Designing an antibody Fv against a single-stranded DNA-binding protein

A glutamate on one strand of the target offers an antibody two handholds: a charged side chain and a backbone open to hydrogen bonding. Nearby lie small nonpolar residues and a helix bearing both acidic and basic groups. The target is the single-stranded DNA-binding protein of Thioalkalivibrio. Every structure and binding outcome here is a computer prediction, with nothing measured in the laboratory.

Target sequence: MAAGGDAMIYASVHGRLGADPVAGETKTGKPMVRASVAIDVTPHNAEEPVWVSLLAFGAAAEALDRAAKGEMVTAQGRMTRGRYTGRDGSLRESWTLIPDAVLTARSARPSGKRRATA

Starting design: VH: EVQLVESGGGLVQPGGSLRLSCAASGYTFSSYGINWVRQAPGKGLEWVGRIKPRRGRTQYSGKFKGRFTISADTSKNTAYLQMNSLRAEDTAVYYCARSEFLYSGRLDVWGQGTLVTVSS VL: DIQMTQSPSSLSASVGDRVTITCRSSQSIEDEDLAIYFEWYQQKPGKAPKLLIYKVSTVESGVPSRFSGSGSGTDFTLTISSLQPEDFATYYCFQKEQSKGTFGQGTKVEIK

Backbone model:
């Protein structure tokens, strides 16, 4: 009889956004920001990237929403795999990460904070 | 009280330029989107575009490609609509409207509008 | 871009009538994760538009309960269960897909 421990994937991913993030609410009304990150998992083989969907909430959502298409982002959190049937009938994988943290080069720059004028 | 006030409308000749302002007050400006919506006399509403002021990210209706530019100055709590190469069909009342930070819709607060007339 | 077509373009009704306005999108409006961004606005002559309904069916705070919204896919509906004198206005549907918004052409509601 198994003990009550919960195994999960906790991951950190680093990659470029494929499009601008999309902001909205989940179907139950929780504010959320979604984006897709391209992850190079075969850097020596130049194979297609693995795409990871980021579903971000709270402060992570605010940070993600400040990013744009083509920017590098780093995100860490719970990661899960789903499966779905493609248009051609093939079984495909989807990867989703619920980040605890999202970082970009510009993720936390305060409004109005400026260095001295030139 | 949350308030948006448009200004800068007026009469301009075809081919001219005009910059509209949307002054915001009563809330944290950088936490909401600002949308521009126009309405020609006797016609319906037309979405022009929006800006998310924190990073200045914009989105536009395809109809206005290259002629209109939306910007914001967070130190002045003001968004702008720069209109160039104006045509008679650009004659309209121009509204600014606030949208929720994580939505780009739900336009919950509107200004009273400023009239732009493009005529010889 | 998605086009929004409202029906009817205008209507006349009496106080107390049930009024139904429909809006059809040129493409199905669906999302796996996010709520559907579909909204209804009211505009009276000489005034700015006023938000009534967002996310298809959520009534904005301060809007009377006689206003309701429904729909999915390509077909969306605004219903006024019992028309009041202050409801004479033009009504617009609005959608936002892929960060670009589109209004319908409007439906004018007049009292007989």
């Amino acid at each position: 009889m198994a003990a009550g421990g919960d195994a999960m994937i906790y991951a950190s991913v680093h990659g470029r956004l494929g499009a601008d993030p999309v902001a909205g609410e989940t179907k139950t009304g929780k504010p959320m920001v979604r984006a897709s990150v391209a992850i190079d998992v075969t850097p020596h083989n130049a194979e297609e990237p693995v795409w990871v969907s980021l579903l971000a909430f709270g402060a992570a959502a605010e940070a993600l929403d400040r990013a744009a298409k083509g920017e590098m982002v780093t995100a860490q959190g719970r990661m899960t795999r789903g499966r779905y049937t493609g248009r051609d009938g093939s079984l495909r994988e989807s990867w989703t990460l619920i980040p605890d943290a999202v970082l970009t080069a510009r993720s936390a720059r305060p409004s109005g904070k400026r260095r001295a004028t030139a | 009280e949350v308030q948006l006030v448009e200004s800068g409308g007026g009469l301009v000749q075809p081919g001219g330029s005009l910059r509209l302002s949307c002054a915001a007050s009563g809330y944290t400006f950088s936490s909401y989107g600002i949308n521009w919506v126009r309405q020609a006399p006797g016609k319906g509403l037309e979405w022009v575009g929006r800006i998310k002021p924190r990073r200045g990210r914009t989105q536009y209706s395809g109809k206005f490609k290259g002629r209109f530019t939306i910007s914001a100055d967070t130190s002045k709590n003001t968004a702008y609509l720069q209109m160039n190469s104006l045509r008679a069909e650009d004659t309209a009342v121009y509204y600014c409207a606030r949208s929720e930070f994580l939505y780009s819709g739900r336009l919950d607060v509107w200004g009273q509008g400023t009239l732009v007339t493009v005529s010889s | 871009d998605i086009q929004m077509t409202q029906s009817p373009s205008s209507l006349s009704a009496s106080v107390g009538d049930r009024v139904t306005i429909t809006c059809r999108s040129s493409q199905s409006i669906e999302d796996e994760d996010l709520a559907i961004y579909f909204e209804w606005y009211q505009q009276k002559p000489g005034k700015a538009p006023k938000l009534l309904i967002y996310k298809v069916s959520t009534v904005e705070s301060g809007v009377p309960s006689r206003f309701s919204g429904s729909g999915s896919g390509t077909d969306f509906t605004l219903t006024i269960s019992s028309l009041q004198p202050e409801d004479f206005a033009t009504y617009y549907c609005f959608q936002k897909e892929q960060s670009k918004g589109t209004f319908g052409q409007g439906t004018k509601v007049e009292i007989k």

Numbering is sequential along each chain. Binder residues are marked heavy or light, and all others belong to the target.

1. Light Ala35 shares a backbone hydrogen bond with that glutamate, Glu25. What happens when light A35G removes its methyl group? Result: a large predicted loss, with no reliable placement of the antibody. Glycine can make the same bond, so its extra flexibility may be what unsettles the loop.

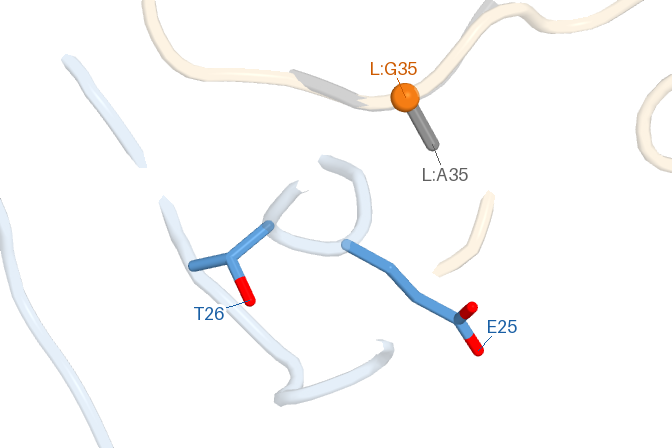
Light A35G beside target Glu25 and Thr26, with the old side chain gray, the new one orange and target residues blue. Only one of the repeated predictions is pictured each time, with dashes for its possible hydrogen bonds; the text counts only contacts that most of the models share.

2. Heavy Tyr103 rests against Gly24 and Glu25. How does heavy Y103I compare? Result: essentially no predicted change, so the starting design stays. Isoleucine keeps only the Gly24 contact, while heavy Arg57 trades its Asp65 salt bridge for a hydrogen bond to the Arg66 backbone. The aromatic ring appears dispensable.

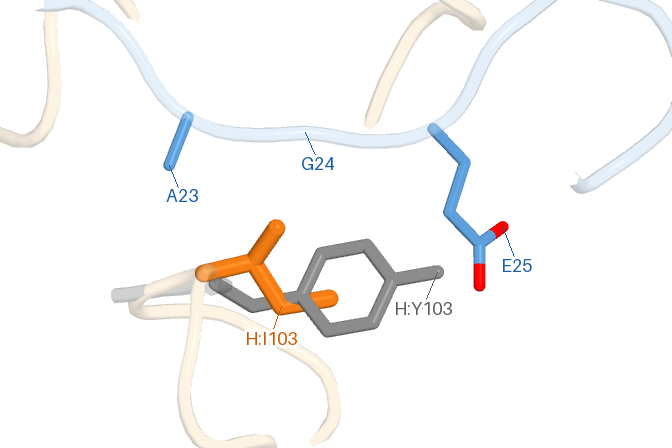
Heavy Y103I with target Ala23, Gly24 and Glu25.

3. Heavy Arg55 lies against Arg66 and Arg106, light Asp31 bonds to Lys27 through the backbone and pairs with Arg34, and light Leu34 covers Val22, Gly24 and Met32. What comes of heavy R55F with light D31P/L34N? Result: the predicted loss is large, and the complex is too uncertain to read. Removing a salt bridge and making a nonpolar contact polar could both hurt, but their effects cannot be separated.

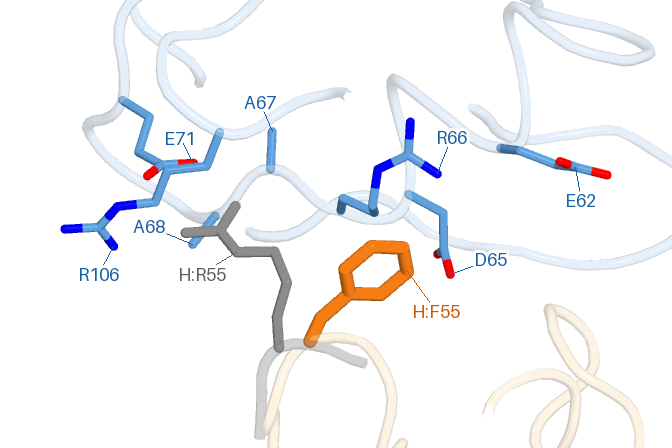
Heavy R55F, overlaid on the earlier pose, near target Asp65, Arg66 and Arg106.

4. Suppose those same residues, with the same partners, become heavy R55K and light D31Y/L34I? Result: another large predicted loss, without a dependable pose. Tyrosine cannot replace the charge pairing with Arg34, although the two milder substitutions may also contribute.

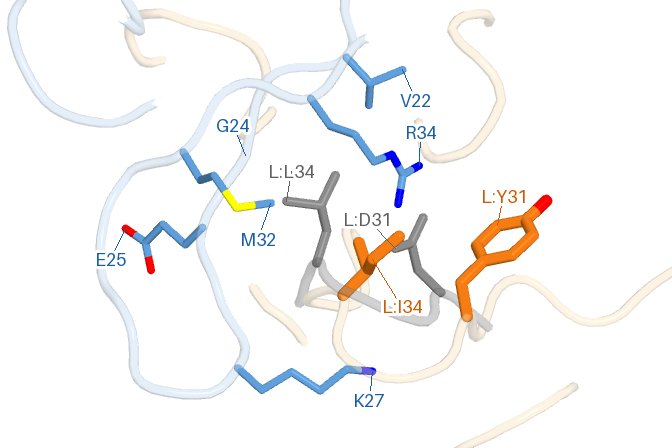
Light D31Y/L34I, overlaid on the earlier pose, with target Val22, Lys27, Met32 and Arg34.

5. What if light L34H alone changes the leucine over Val22, Gly24 and Met32? Result: this single substitution brings a large predicted loss and leaves the binding position unresolved. Histidine is probably too polar for this patch.

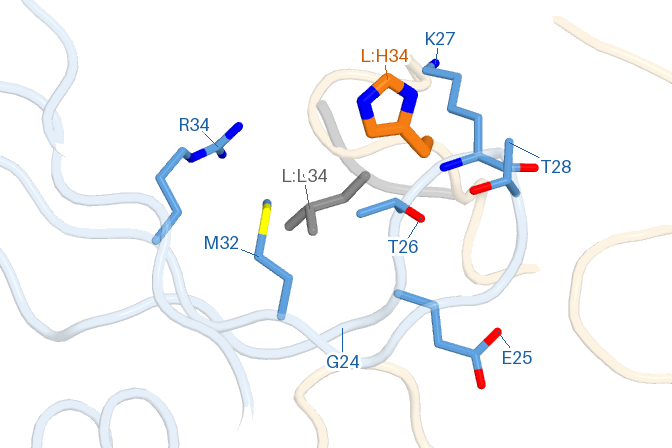
Light L34H, overlaid on the earlier pose, with target Gly24, Met32 and Arg34.

6. Light Asp33 forms a salt bridge with Arg34 and touches Leu55. Where does light D33Y lead? Result: the prediction is about level, and the candidate is set aside. Tyrosine lies against Met32 and Leu55, and light Leu34 now reaches Arg34. The added packing plausibly offsets the missing salt bridge.

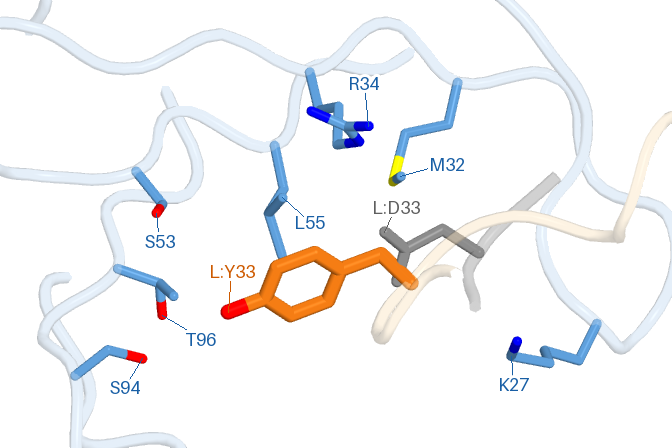
Light D33Y among target Met32, Arg34 and Leu55.

7. Light Glu32 only grazes Lys27. Does shortening it through light E32D matter? Result: no appreciable predicted change, so the starting design remains. Aspartate keeps both the charge and the faint contact, which likely explains the tie.

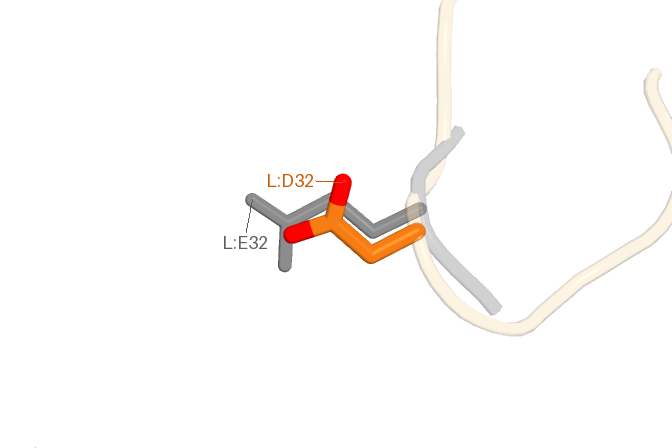
Light E32D, with no target residue near enough to draw.

8. Heavy Arg55 presses against Arg66 and Arg106, close to the latter's positive charge. What does heavy R55Y do? Result: a predicted gain, making this the best design so far. Tyrosine lies along Glu62, Asp65 and Arg66, hydrogen-bonds to Asp65 and makes a backbone hydrogen bond with Arg114. The pose shifts, and heavy Arg54 leaves the like charge of Arg66 to pair with Glu62. Heavy Arg57 loses its Asp65 salt bridge, and heavy Leu102 its backbone bond with Gly24. Reduced repulsion and a closer fit to the helix seem to outweigh those costs.

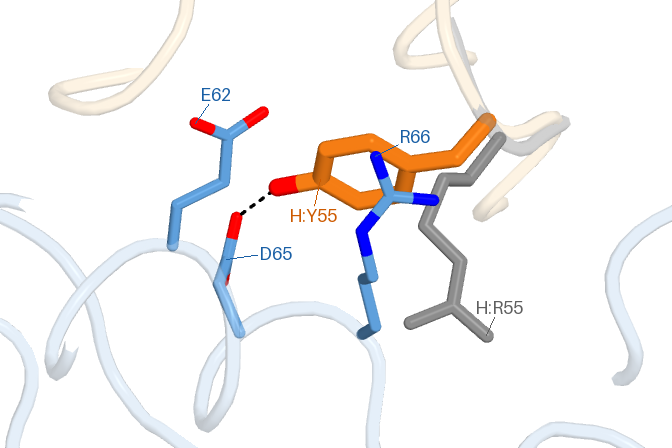
Heavy R55Y by target Glu62, Asp65 and Arg66, with the old binder overlaid on the new pose.

9. Light Asp31 and light Asp33 both pair with Arg34, while light Tyr37 touches Gly24 and bonds to the Glu25 backbone. How does light D31K/D33P/Y37I fare? Result: it suffers a large predicted loss. The lysine merely brushes Val22, the proline rests on Met32 and Leu55, and the isoleucine finds no lasting partner. Heavy Leu102 regains its Gly24 bond and reaches Pro31, but heavy Glu100 approaches the like-charged Glu25. Losing both salt bridges to Arg34 is a likely cause, though no substitution is isolated.

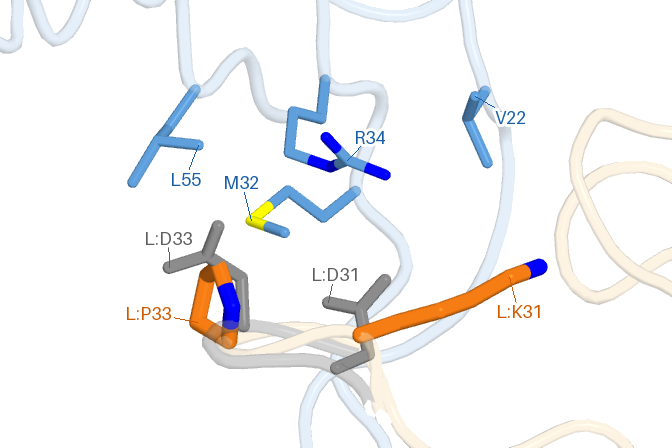
Light D31K/D33P with target Val22, Met32, Arg34 and Leu55.

10. Heavy Arg54 pairs with Glu62, heavy Arg57 now pairs with Asp20 and bonds to the Ala67 backbone, and light Leu34 covers its nonpolar patch. What follows from heavy R54Y/R57M with light L34K? Result: a large predicted loss, and no trustworthy pose emerges. The candidate removes salt bridges and puts a charge at a nonpolar contact, and either might be responsible.

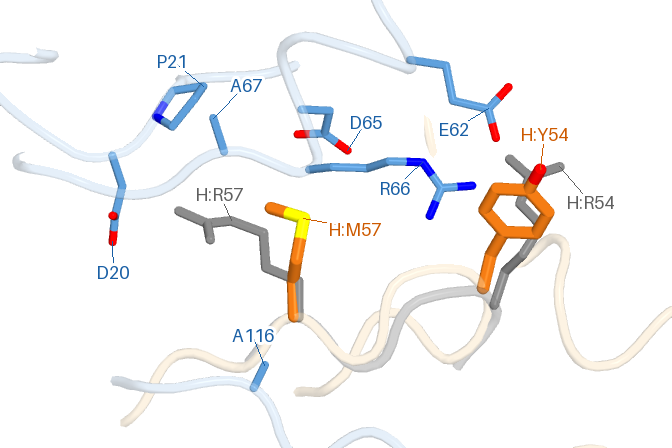
Heavy R54Y/R57M, overlaid on the earlier pose, with target Asp20, Glu62 and Ala67.

11. Return to light Asp33, which engages Arg34 and Leu55. What should we expect of light D33S? Result: a predicted loss. Serine hydrogen-bonds to Arg34 but gives up the salt bridge and the Leu55 contact. The pose shifts, bringing heavy Gln59 to Asp20 and heavy Glu100 near Glu25, while light Tyr37 loses its hold on the strand. Unlike tyrosine, serine presumably lacks the bulk to compensate for the missing charge.

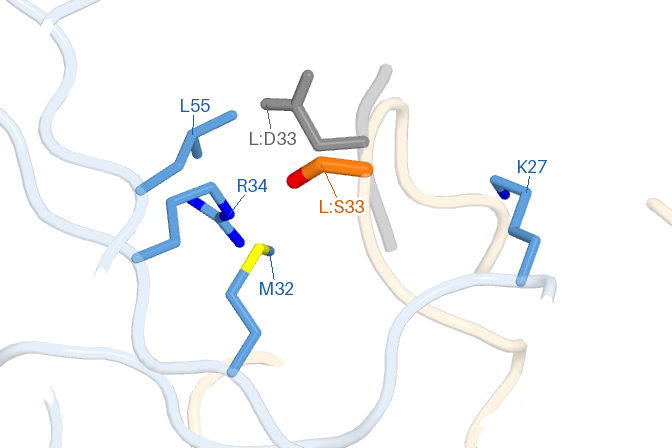
Light D33S with target Met32, Arg34 and Leu55.

12. Heavy Tyr103 touches Gly24, light Asp31 holds Lys27 and Arg34, and light Leu34 sits on Val22, Gly24 and Met32. What about heavy Y103N with light D31R/L34T? Result: the prediction shows a large loss and no settled arrangement. Arginine might repel Arg34, and threonine offers less nonpolar surface, but the blame cannot be apportioned.

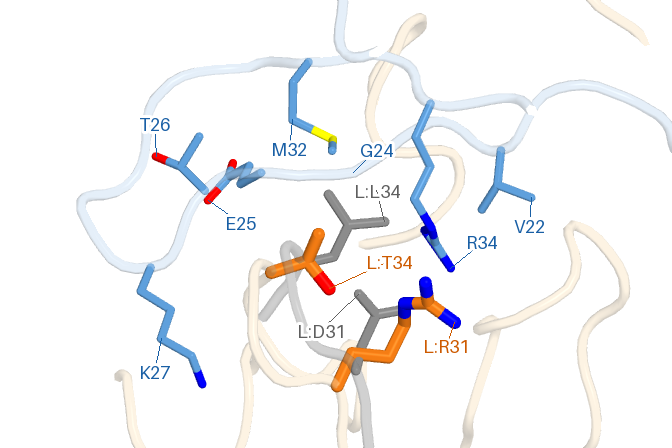
Light D31R/L34T, overlaid on the earlier pose, with target Val22, Lys27, Met32 and Arg34.

13. Heavy Arg57 spans Asp20 and the Ala67 backbone. How does the interface respond to heavy R57V? Result: with a predicted loss. Valine touches Arg66 instead, heavy Lys52 settles against Asp65, and light Leu34 loses a backbone bond to Lys27. A short nonpolar side chain apparently cannot replace arginine's reach and polar bonds.

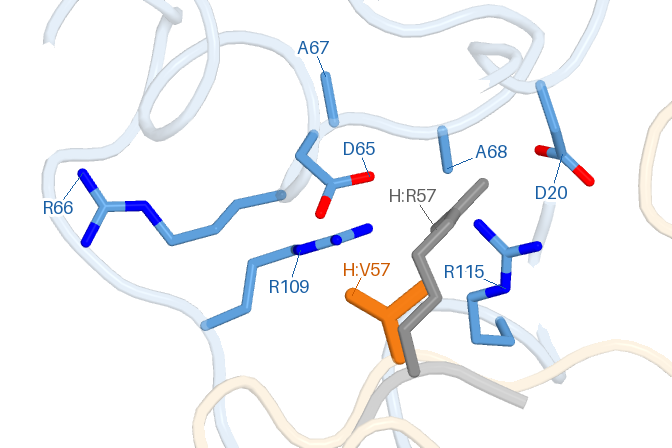
Heavy R57V with target Asp20, Arg66 and Ala67.

14. Heavy Ser30 has no consistent target contact, light Tyr37 meets Gly24 and the Glu25 backbone, and light Ser99 just brushes Pro21. What is the effect of heavy S30T with light Y37E/S99N? Result: a predicted gain, and all three substitutions are carried forward. The threonine still lacks a partner and the glutamate only skims the strand, but the asparagine hydrogen-bonds to the backbones of Pro21 and Ala23. Heavy Leu102 also reaches Pro31, and the backbone bond to Lys27 passes from light Leu34 to light Glu32. The asparagine's bonds are an attractive explanation, though it is never tested alone.

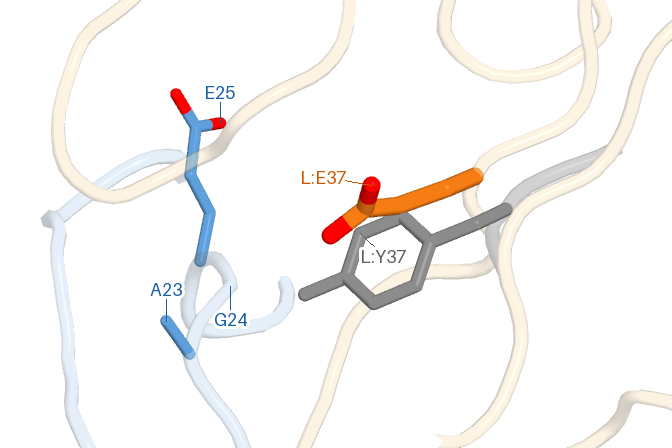
Light Y37E beside target Ala23, Gly24 and Glu25.

15. Light Leu34 still covers Val22, Gly24 and Met32. What does light L34F bring? Result: a predicted gain, and the candidate becomes the best design so far. Phenylalanine keeps those contacts and extends to Ala23, Glu25 and Arg34, while light Ala35 meets Lys27 and light Asn99 meets Val22. Given the earlier histidine outcome, the patch seems to reward a broad nonpolar surface rather than just any ring.

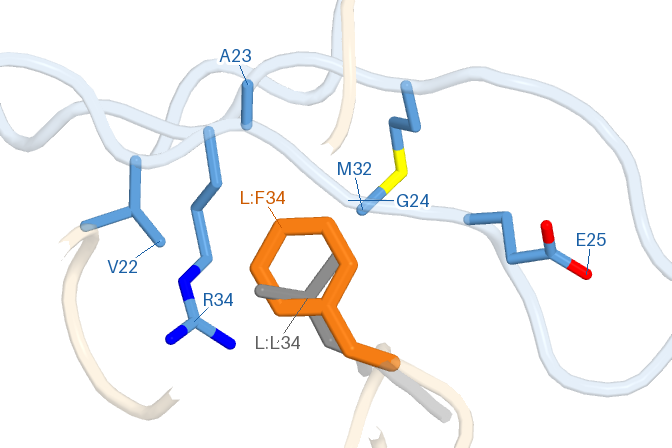
Light L34F with target Val22, Ala23, Gly24, Glu25, Met32 and Arg34.

16. Heavy Phe101 makes only glancing contact with Glu62. Does heavy F101H alter the picture? Result: predicted binding is about unchanged, and phenylalanine stays. Histidine adds a hydrogen bond to Glu62, which perhaps only replaces bonds to water.

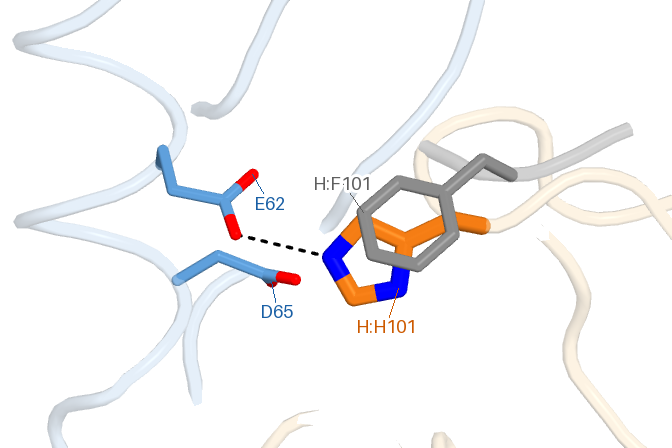
Heavy F101H near target Glu62 and Asp65.

The best design overall is candidate 15, which carries heavy S30T/R55Y and light L34F/Y37E/S99N. It shows a large predicted gain over the start, and its interface is modelled with confidence.

Final design: VH: EVQLVESGGGLVQPGGSLRLSCAASGYTFTSYGINWVRQAPGKGLEWVGRIKPRYGRTQYSGKFKGRFTISADTSKNTAYLQMNSLRAEDTAVYYCARSEFLYSGRLDVWGQGTLVTVSS VL: DIQMTQSPSSLSASVGDRVTITCRSSQSIEDEDFAIEFEWYQQKPGKAPKLLIYKVSTVESGVPSRFSGSGSGTDFTLTISSLQPEDFATYYCFQKEQNKGTFGQGTKVEIK

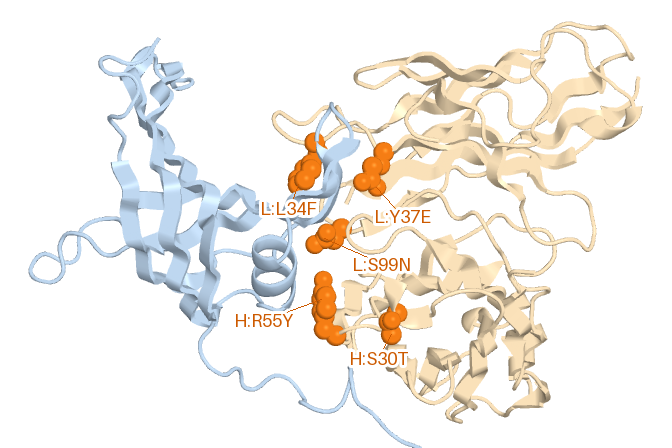
The whole final complex, with the target pale blue, the binder pale orange and side chains that differ from the start as orange spheres.

What, then, does this target want? Along the strand, the predictions favor a large nonpolar side chain at light 34, with phenylalanine the best tried, and alanine over glycine at light 35. Light Lys55 pairs with Glu25, and light Asn99 bonds to the target backbone, although neither contribution is isolated. Facing Arg34, the favored design keeps aspartates at light 31 and 33, and tyrosine is tolerated at the latter.

Around the helix, the predictions favor tyrosine over arginine at heavy 55, flanked by basic residues with acidic partners: heavy Lys52 with Asp65, heavy Arg54 with Glu62 and heavy Arg57 with Asp20. They argue against polar residues at light 34, serine at light 33, a short nonpolar side chain at heavy 57, and combinations that strip the acidic partners from Arg34.